The starting design was a 92-residue helical minibinder set against a phage tail assembly chaperone from Nitrosomonadaceae, or possibly one domain of it. All structures and binding effects described here were computed, and none was measured.

Target sequence: MTQPKLKITPNPTFQGEVPIGGHGEAEPLVLQITFRHMGKKAARAWLVGMEGSERPAADTLLEIVSGVQDESGVEIPASAAVFEELMDNYPQPFADIVTAWSDFLTGARQKN

Starting binder sequence: MLREEYLRLVDKLERVLEAAYRRHGRPLPEILARIFRRIRRRPGRGPRDLAAARVLIRNAYREEDGEGDPEAFQELMGILRELFVADWELRQ

The two are predicted to dock like this:
């Protein structure tokens, strides 16, 4: 199979910093997250499909996140367990991650 | 009274958002209306719906290309921040 010579599709992933808001904490937890790219039409459909969904929130995040850096700066694969722990310990990590992804896709937030 | 505070925040968010849309001669989009009905019915179960609402509101504000109401937008984001905490506390 030969890859196309003209590439108008962006890279399949991109990285960015995501501050995770804490409850009563002075400083947020800041995560370096590797996101999956989506075109504008697909991203809107994904957001609309999230409305009223019965899918677990952690599984929903795996659709747009492929990796997270640990404290040592080493990329580890995203997992439901990581997201479940985040959602147990912080008020809004799901929303913070989805909002950041959307902002990066629209250019409202600077990618790494 | 965690449930009462949650419901107060939902009502406030909807009222402020409806006023913002009304100033532009538009009704509240149906997807947001559905979200408000659902999160009012199921307190503490809202992370996907609340995240969807935040992103939809943020994207709509940005699409107004400087013609939006920044004061109303900041108020909406503040209400949502409180609502995320209230929703999370209902599950603790």
């Amino acid at each position: 199979m030969t890859q196309p010579k003209l590439k108008i599709t962006p890279n399949p992933t991109f990285q960015g910093e995501v501050p995770i808001g804490g409850h009563g904490e002075a400083e947020p937890l800041v995560l370096q997250i590797t996101f999956r790219h989506m075109g504008k039409k697909a991203a809107r459909a994904w957001l609309v499909g999230m409305e009223g969904s019965e899918r677990p929130a952690a599984d929903t995040l795996l659709e747009i996140v492929s990796g997270v850096q640990d404290e040592s700066g080493v990329e580890i694969p995203a997992s439901a367990a990581v997201f479940e722990e985040l959602m147990d310990n912080y008020p809004q990590p799901f929303a913070d991650i989805v909002t950041a992804w959307s902002d990066f896709l629209t250019g409202a937030r600077q990618k790494n | 009274m965690l449930r009462e505070e949650y419901l107060r925040l939902v009502d406030k968010l909807e009222r402020v958002l409806e006023a913002a849309y009304r100033r532009h001669g538009r009704p509240l989009p149906e997807i947001l209306a559905r979200i408000f009905r659902r999160i009012r019915r199921r307190p503490g179960r809202g992370p996907r719906d609340l995240a969807a609402a935040r992103v939809l509101i943020r994207n709509a504000y940005r699409e107004e290309d400087g013609e939006g109401d920044p004061e109303a937008f900041q108020e909406l984001m503040g209400i949502l921040r409180e609502l995320f905490v209230a929703d999370w506390e209902l599950r603790q």

The binder's third helix lay across the middle of the interface. Its Pro47, Ala51 and Val55 rested on a largely nonpolar patch formed by target Leu47, Phe94, Ala95, Val98 and Thr99. Binder Arg48 reached the backbone of a target loop, while Arg54, Arg58 and Arg62 of the same helix paired with target Asp96 or Asp103. On one flank, the second helix gathered around target Glu51. On the other, Phe84, Val85 and Trp88 of the fourth helix covered the target loop around Pro91.

The first design, Arg54Tyr/Arg81Met, was expected to reduce affinity greatly. Binder Arg54 had made a salt bridge to target Asp96 and hydrogen bonds to target Thr99 and the Ala95 backbone, whereas tyrosine only leaned against Ala95 and Thr99. In the fourth helix, the new methionine settled on target Gln92. The lost polar bonds were the likelier cause, although this design could not separate the two edits.

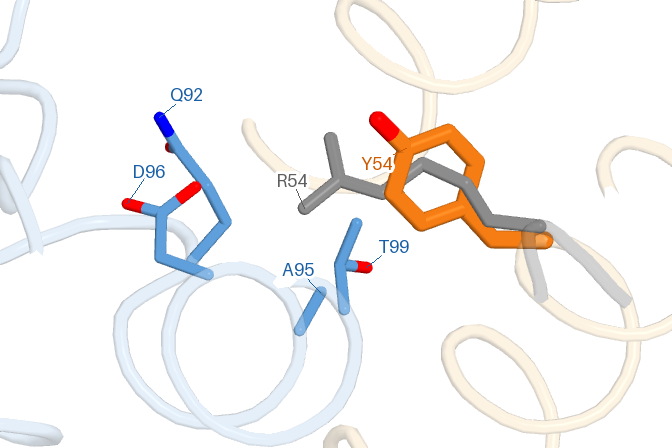
Arg54Tyr near target Gln92, Ala95, Asp96 and Thr99, with the old side chain gray, the new one orange and target residues blue. These views use one predicted model apiece and draw its polar contacts as dashes; the description keeps to bonds found in a majority of the models.

Arg62Gly, also made from the starting design, came out far behind in the prediction. The arginine had paired with target Asp103 and touched target Ala108, and without it the binder could not be placed reliably. Glycine removed a matching charge and may also have loosened the third helix.

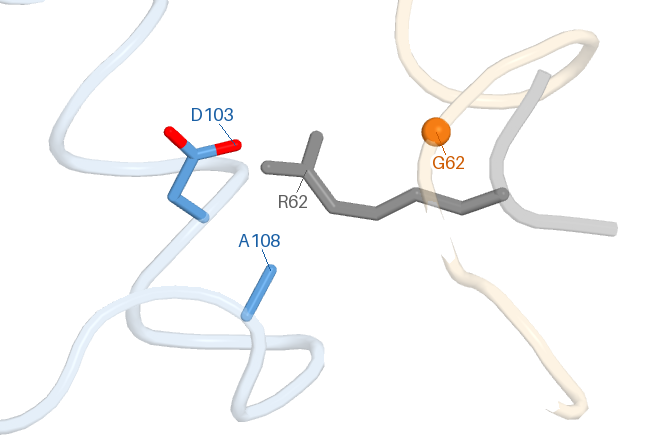
Arg62Gly beside target Asp103 and Ala108.

With Asp49Gln/Ala51Leu, predicted affinity decreased sharply. Binder Asp49 had hydrogen-bonded to the backbone of target Gly52, and binder Ala51 had sat against target Phe94 and Ala95. No dependable arrangement emerged for the variant. Leucine may have been too bulky for a spot where the helices came close, but the glutamine could also have contributed.

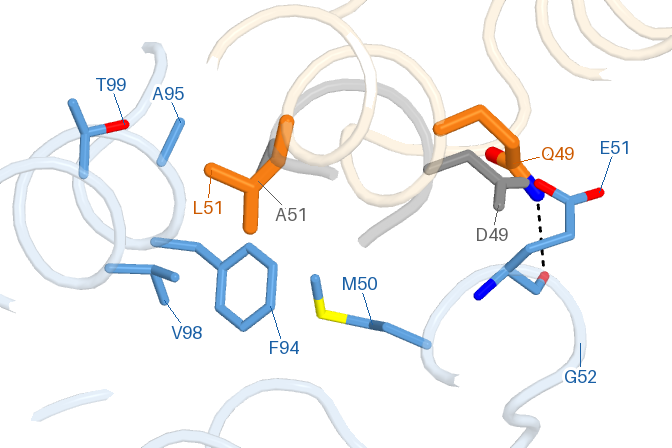
Asp49Gln/Ala51Leu with target residues including Gly52, Phe94 and Ala95.

Arg81Glu was computed to be favorable. In the fourth helix, arginine had only grazed target Gln92, whereas glutamate formed a hydrogen bond with it, and binder Val85 gained contact with target His23. A carboxylate is a good acceptor for a glutamine amide, though the change of charge may have mattered in itself. This design became the running best.

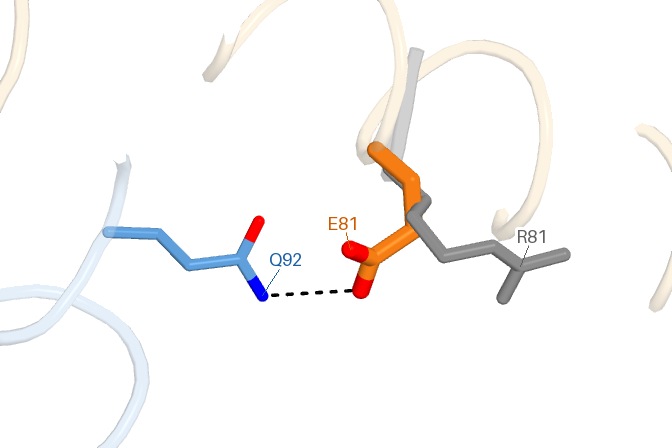
Arg81Glu next to target Gln92.

On that background, Phe84Tyr made the modelled interaction much weaker. Either ring lay against target Gln92 and Ala95, so the local contacts did not explain the drop. Elsewhere, binder Asn59 gained a hydrogen bond to target Ser102, but binder Pro47 and Val85 left target Phe94 and His23, respectively, and binder Arg54 lost its bond to target Thr99. Making room for the hydroxyl may have shifted the whole binder.

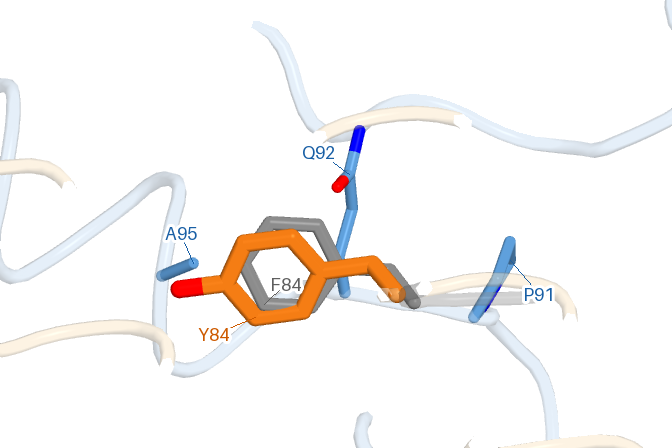
Phe84Tyr with target Pro91, Gln92 and Ala95.

Asp49Pro/Gln92His was expected to enhance affinity. Near the start of the third helix, proline gave up the aspartate's hydrogen bond to target Gly52 and only brushed target Glu51. At the binder's C-terminus, glutamine had skimmed target Asp88, and histidine found no lasting partner in this model. However, binder Pro47 and Ala52 now met target Ala57 and Glu51, respectively, and binder Arg62 bonded to target Thr106, while some packing on the flanks was lost. Proline often suits a helix's first turn and may have steadied it, but neither edit was tested alone. Both joined Arg81Glu in the running best.

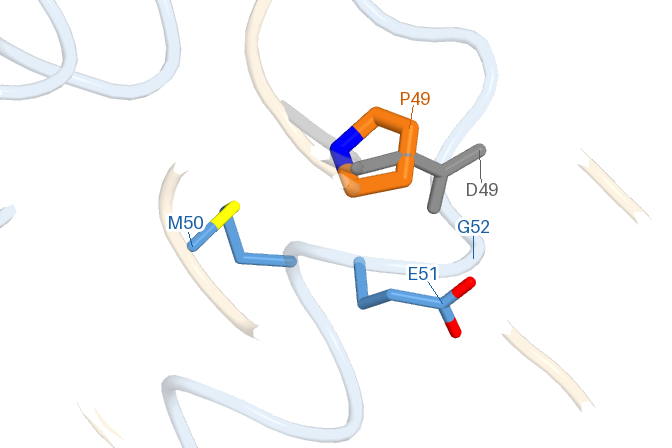
Asp49Pro near target Met50, Glu51 and Gly52.

Asn59Gln left predicted affinity about the same. In the third helix, asparagine had scarcely reached target Ser102 and Thr106, and the longer glutamine formed a hydrogen bond with Ser102. Such a bond may do little more than replace one with water. The edit was not kept.

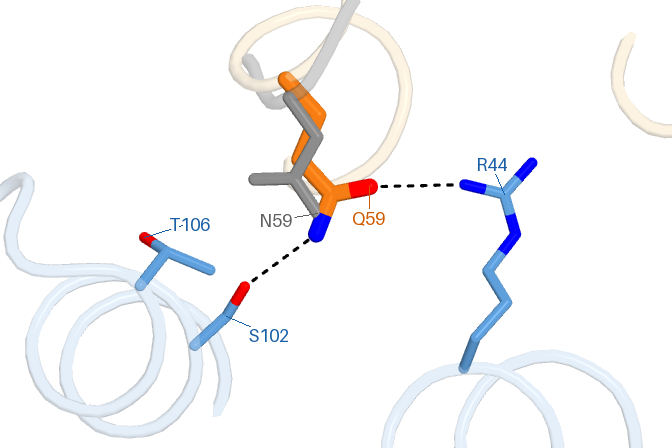
Asn59Gln among target Arg44, Ser102 and Thr106.

Glu81Asp came out level with the running best in the prediction. The shorter side chain lost the hydrogen bond to target Gln92, while binder Ala52 and Leu56 gained contact with target Leu47. This suggested that the earlier benefit owed more to replacing arginine with an acid than to that particular bond. Glutamate stayed.

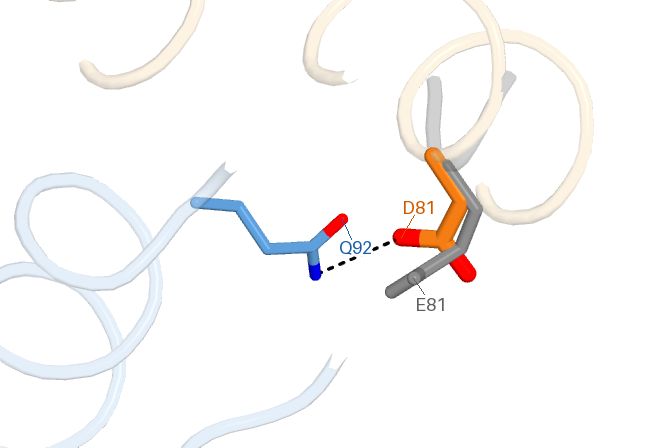
Glu81Asp beside target Gln92.

Arg54Met was computed to be unfavorable. Methionine touched target Thr99 but could not reproduce the arginine's hydrogen bonds or its salt bridge to target Asp96. Binder Arg62 and Glu81 also lost hydrogen bonds. Together with the earlier tyrosine design, this single edit implied that the site needed charge and hydrogen-bond donors as well as length.

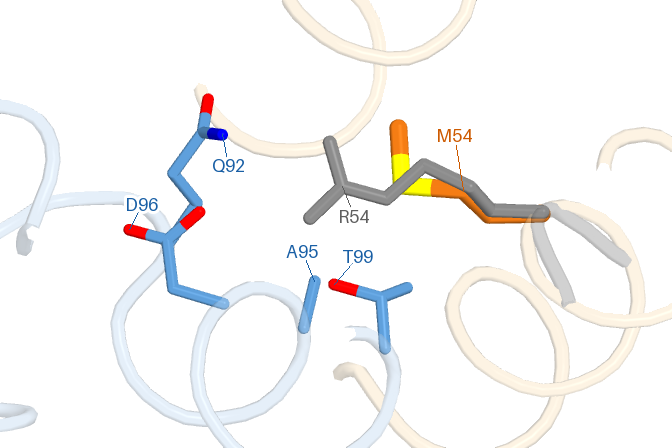
Arg54Met facing target Gln92, Ala95, Asp96 and Thr99.

With Arg48Asn, predicted affinity decreased. From the start of the third helix, arginine had stretched along target Met50, Glu54, Ala57 and Phe94 and bonded to the backbone of target Ser53 and Arg55. Asparagine kept only a faint contact with Phe94, probably because it was too short to span the gap.

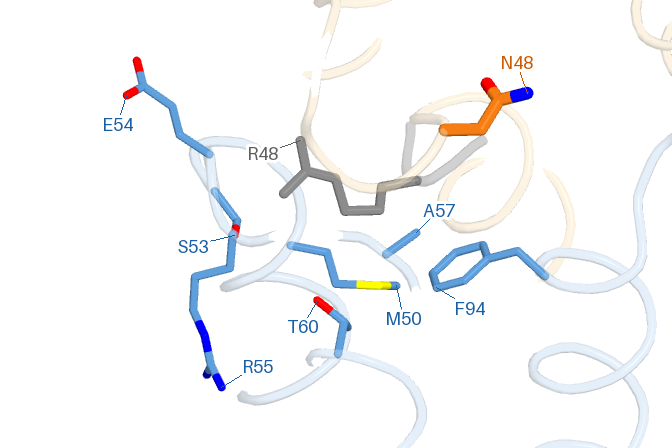
Arg48Asn with target residues including Met50, Ser53, Arg55, Ala57 and Phe94.

With Arg48Gln, predicted affinity increased. One methylene longer than asparagine, glutamine retained the packing against target Met50, Ala57 and Phe94 and the bond to the backbone of target Arg55. The second helix gained contacts with target Glu51, but it had done so with asparagine too, so those alone could not explain the gain. Glutamine plausibly offered enough reach without arginine's bulk or a positive charge near target Arg55. It was carried into the running best.

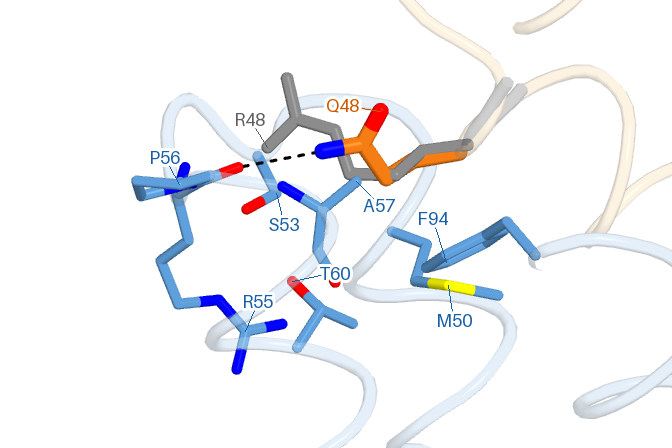
Arg48Gln with target residues including Met50, Arg55, Ala57 and Phe94.

Leu7Arg/Asn59Gln was computed to be roughly neutral. Position 7, in the binder's first helix, had no stable contact with the target as either residue. Binder Gln59 again bonded to target Ser102 without evident benefit, and neither edit was retained.

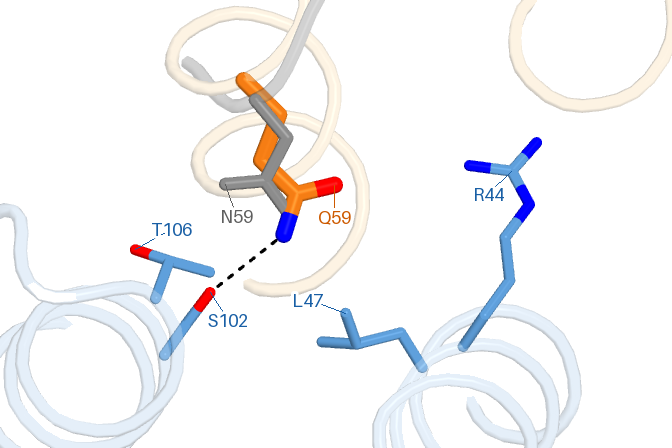
Asn59Gln near target Arg44, Leu47, Ser102 and Thr106.

After Tyr21Leu/Gly46Val, the modelled interaction was about as strong as before. Binder position 21, also in the first helix, stayed off the interface. In the loop before the third helix, valine lightly touched target Ser53 and Arg55, which glycine had not. Binder Gln48 gained a bond to target Thr60 while binder Arg38 lost packing and a salt bridge, so gains and losses may have cancelled. The running best was unchanged.

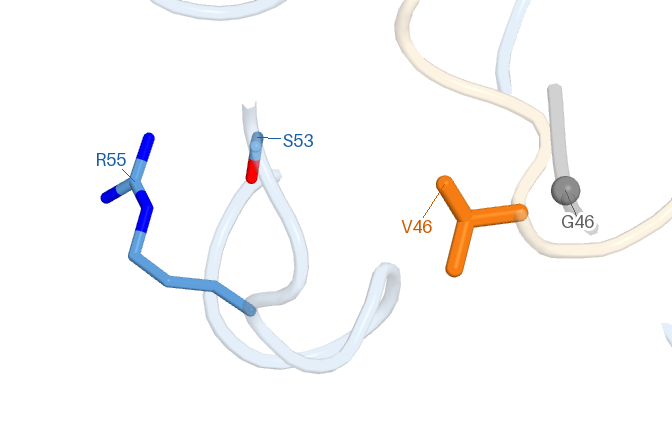
Gly46Val beside target Ser53 and Arg55.

Pro47Ile/Ala60Ile, both in the third helix, made no clear difference to predicted affinity. Binder Ile47 kept the proline's contacts with target Ala57 and Phe94 and added target Met87, while binder position 60 remained out of contact. The extra packing may have been offset by hydrogen bonds lost from binder Arg38 and Arg54. These edits were set aside.

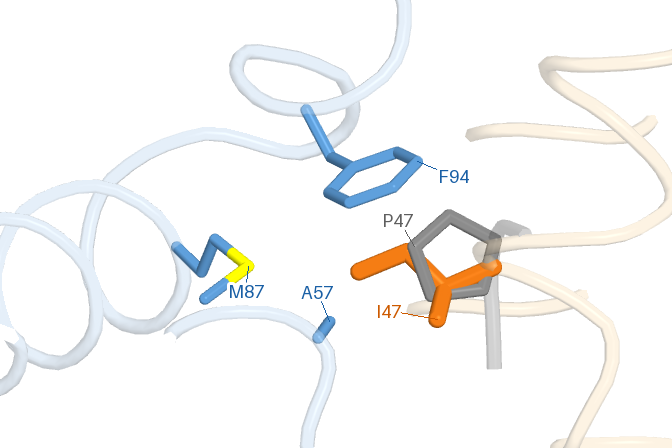
Pro47Ile against target Ala57, Met87 and Phe94.

Val55Arg was expected to reduce affinity severely. In the middle of the third helix, valine had nestled among target Leu47, Val98, Thr99 and Ser102. With arginine, the prediction gave no trustworthy placement of the binder, most likely because a long, charged side chain could not fit this close, mostly nonpolar site.

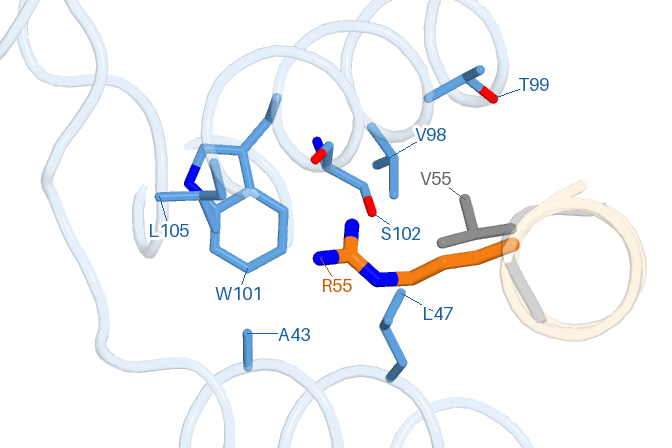
Val55Arg laid onto the earlier design's pose, with target residues including Leu47, Val98, Thr99 and Ser102.

Arg38Lys came out about even in the prediction. In the second helix, arginine had bonded to the backbone of target Glu51 and Ser53 and paired with target Glu54. Lysine lost those bonds but kept the packing against target Glu51 and Gly52 and paired with Glu51, while binder Arg45 picked up target Glu54. This acidic stretch seemed to accept either positive residue, and arginine stayed.

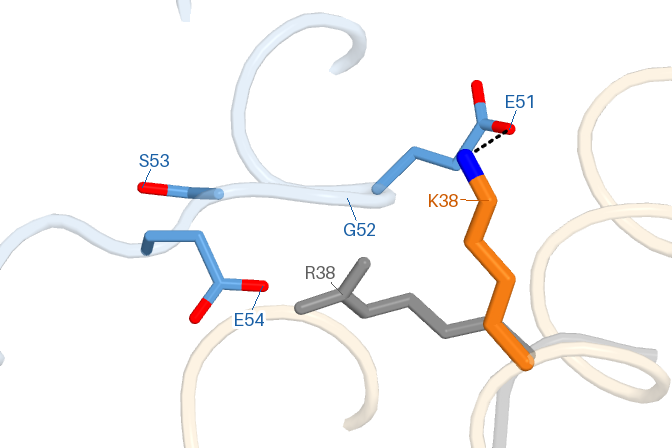
Arg38Lys alongside target Glu51, Gly52, Ser53 and Glu54.

The best design overall carried Arg48Gln/Asp49Pro/Arg81Glu/Gln92His. It came out far ahead of the start in the prediction, with a confidently modelled interface in which binder His92 also formed a hydrogen bond to target Asp88.

Final binder sequence: MLREEYLRLVDKLERVLEAAYRRHGRPLPEILARIFRRIRRRPGRGPQPLAAARVLIRNAYREEDGEGDPEAFQELMGILEELFVADWELRH

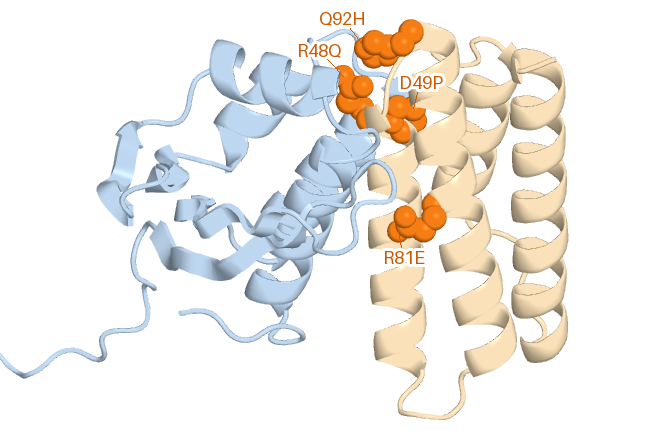
The final complex, with the target pale blue, the binder pale orange and the side chains that differ from the start as orange spheres.

For this target, the predictions favored a central binder helix with small nonpolar side chains, Ala51 and Val55, against the patch around target Phe94 and Val98. They also favored arginines at binder positions 54 and 62 to meet target Asp96 and Asp103. Glutamine suited binder position 48, where it could both pack and reach the target backbone, and either acid suited position 81. Binder Pro49 and His92 were favored as a pair, and phenylalanine was preferred at position 84, while position 38 accepted arginine or lysine. The changes to avoid, by these predictions, were stripping the charge from binder position 54 or 62, shortening 48 to asparagine, adding a hydroxyl at 84, and putting a large charged residue at 55 or, less certainly, extra bulk at 51.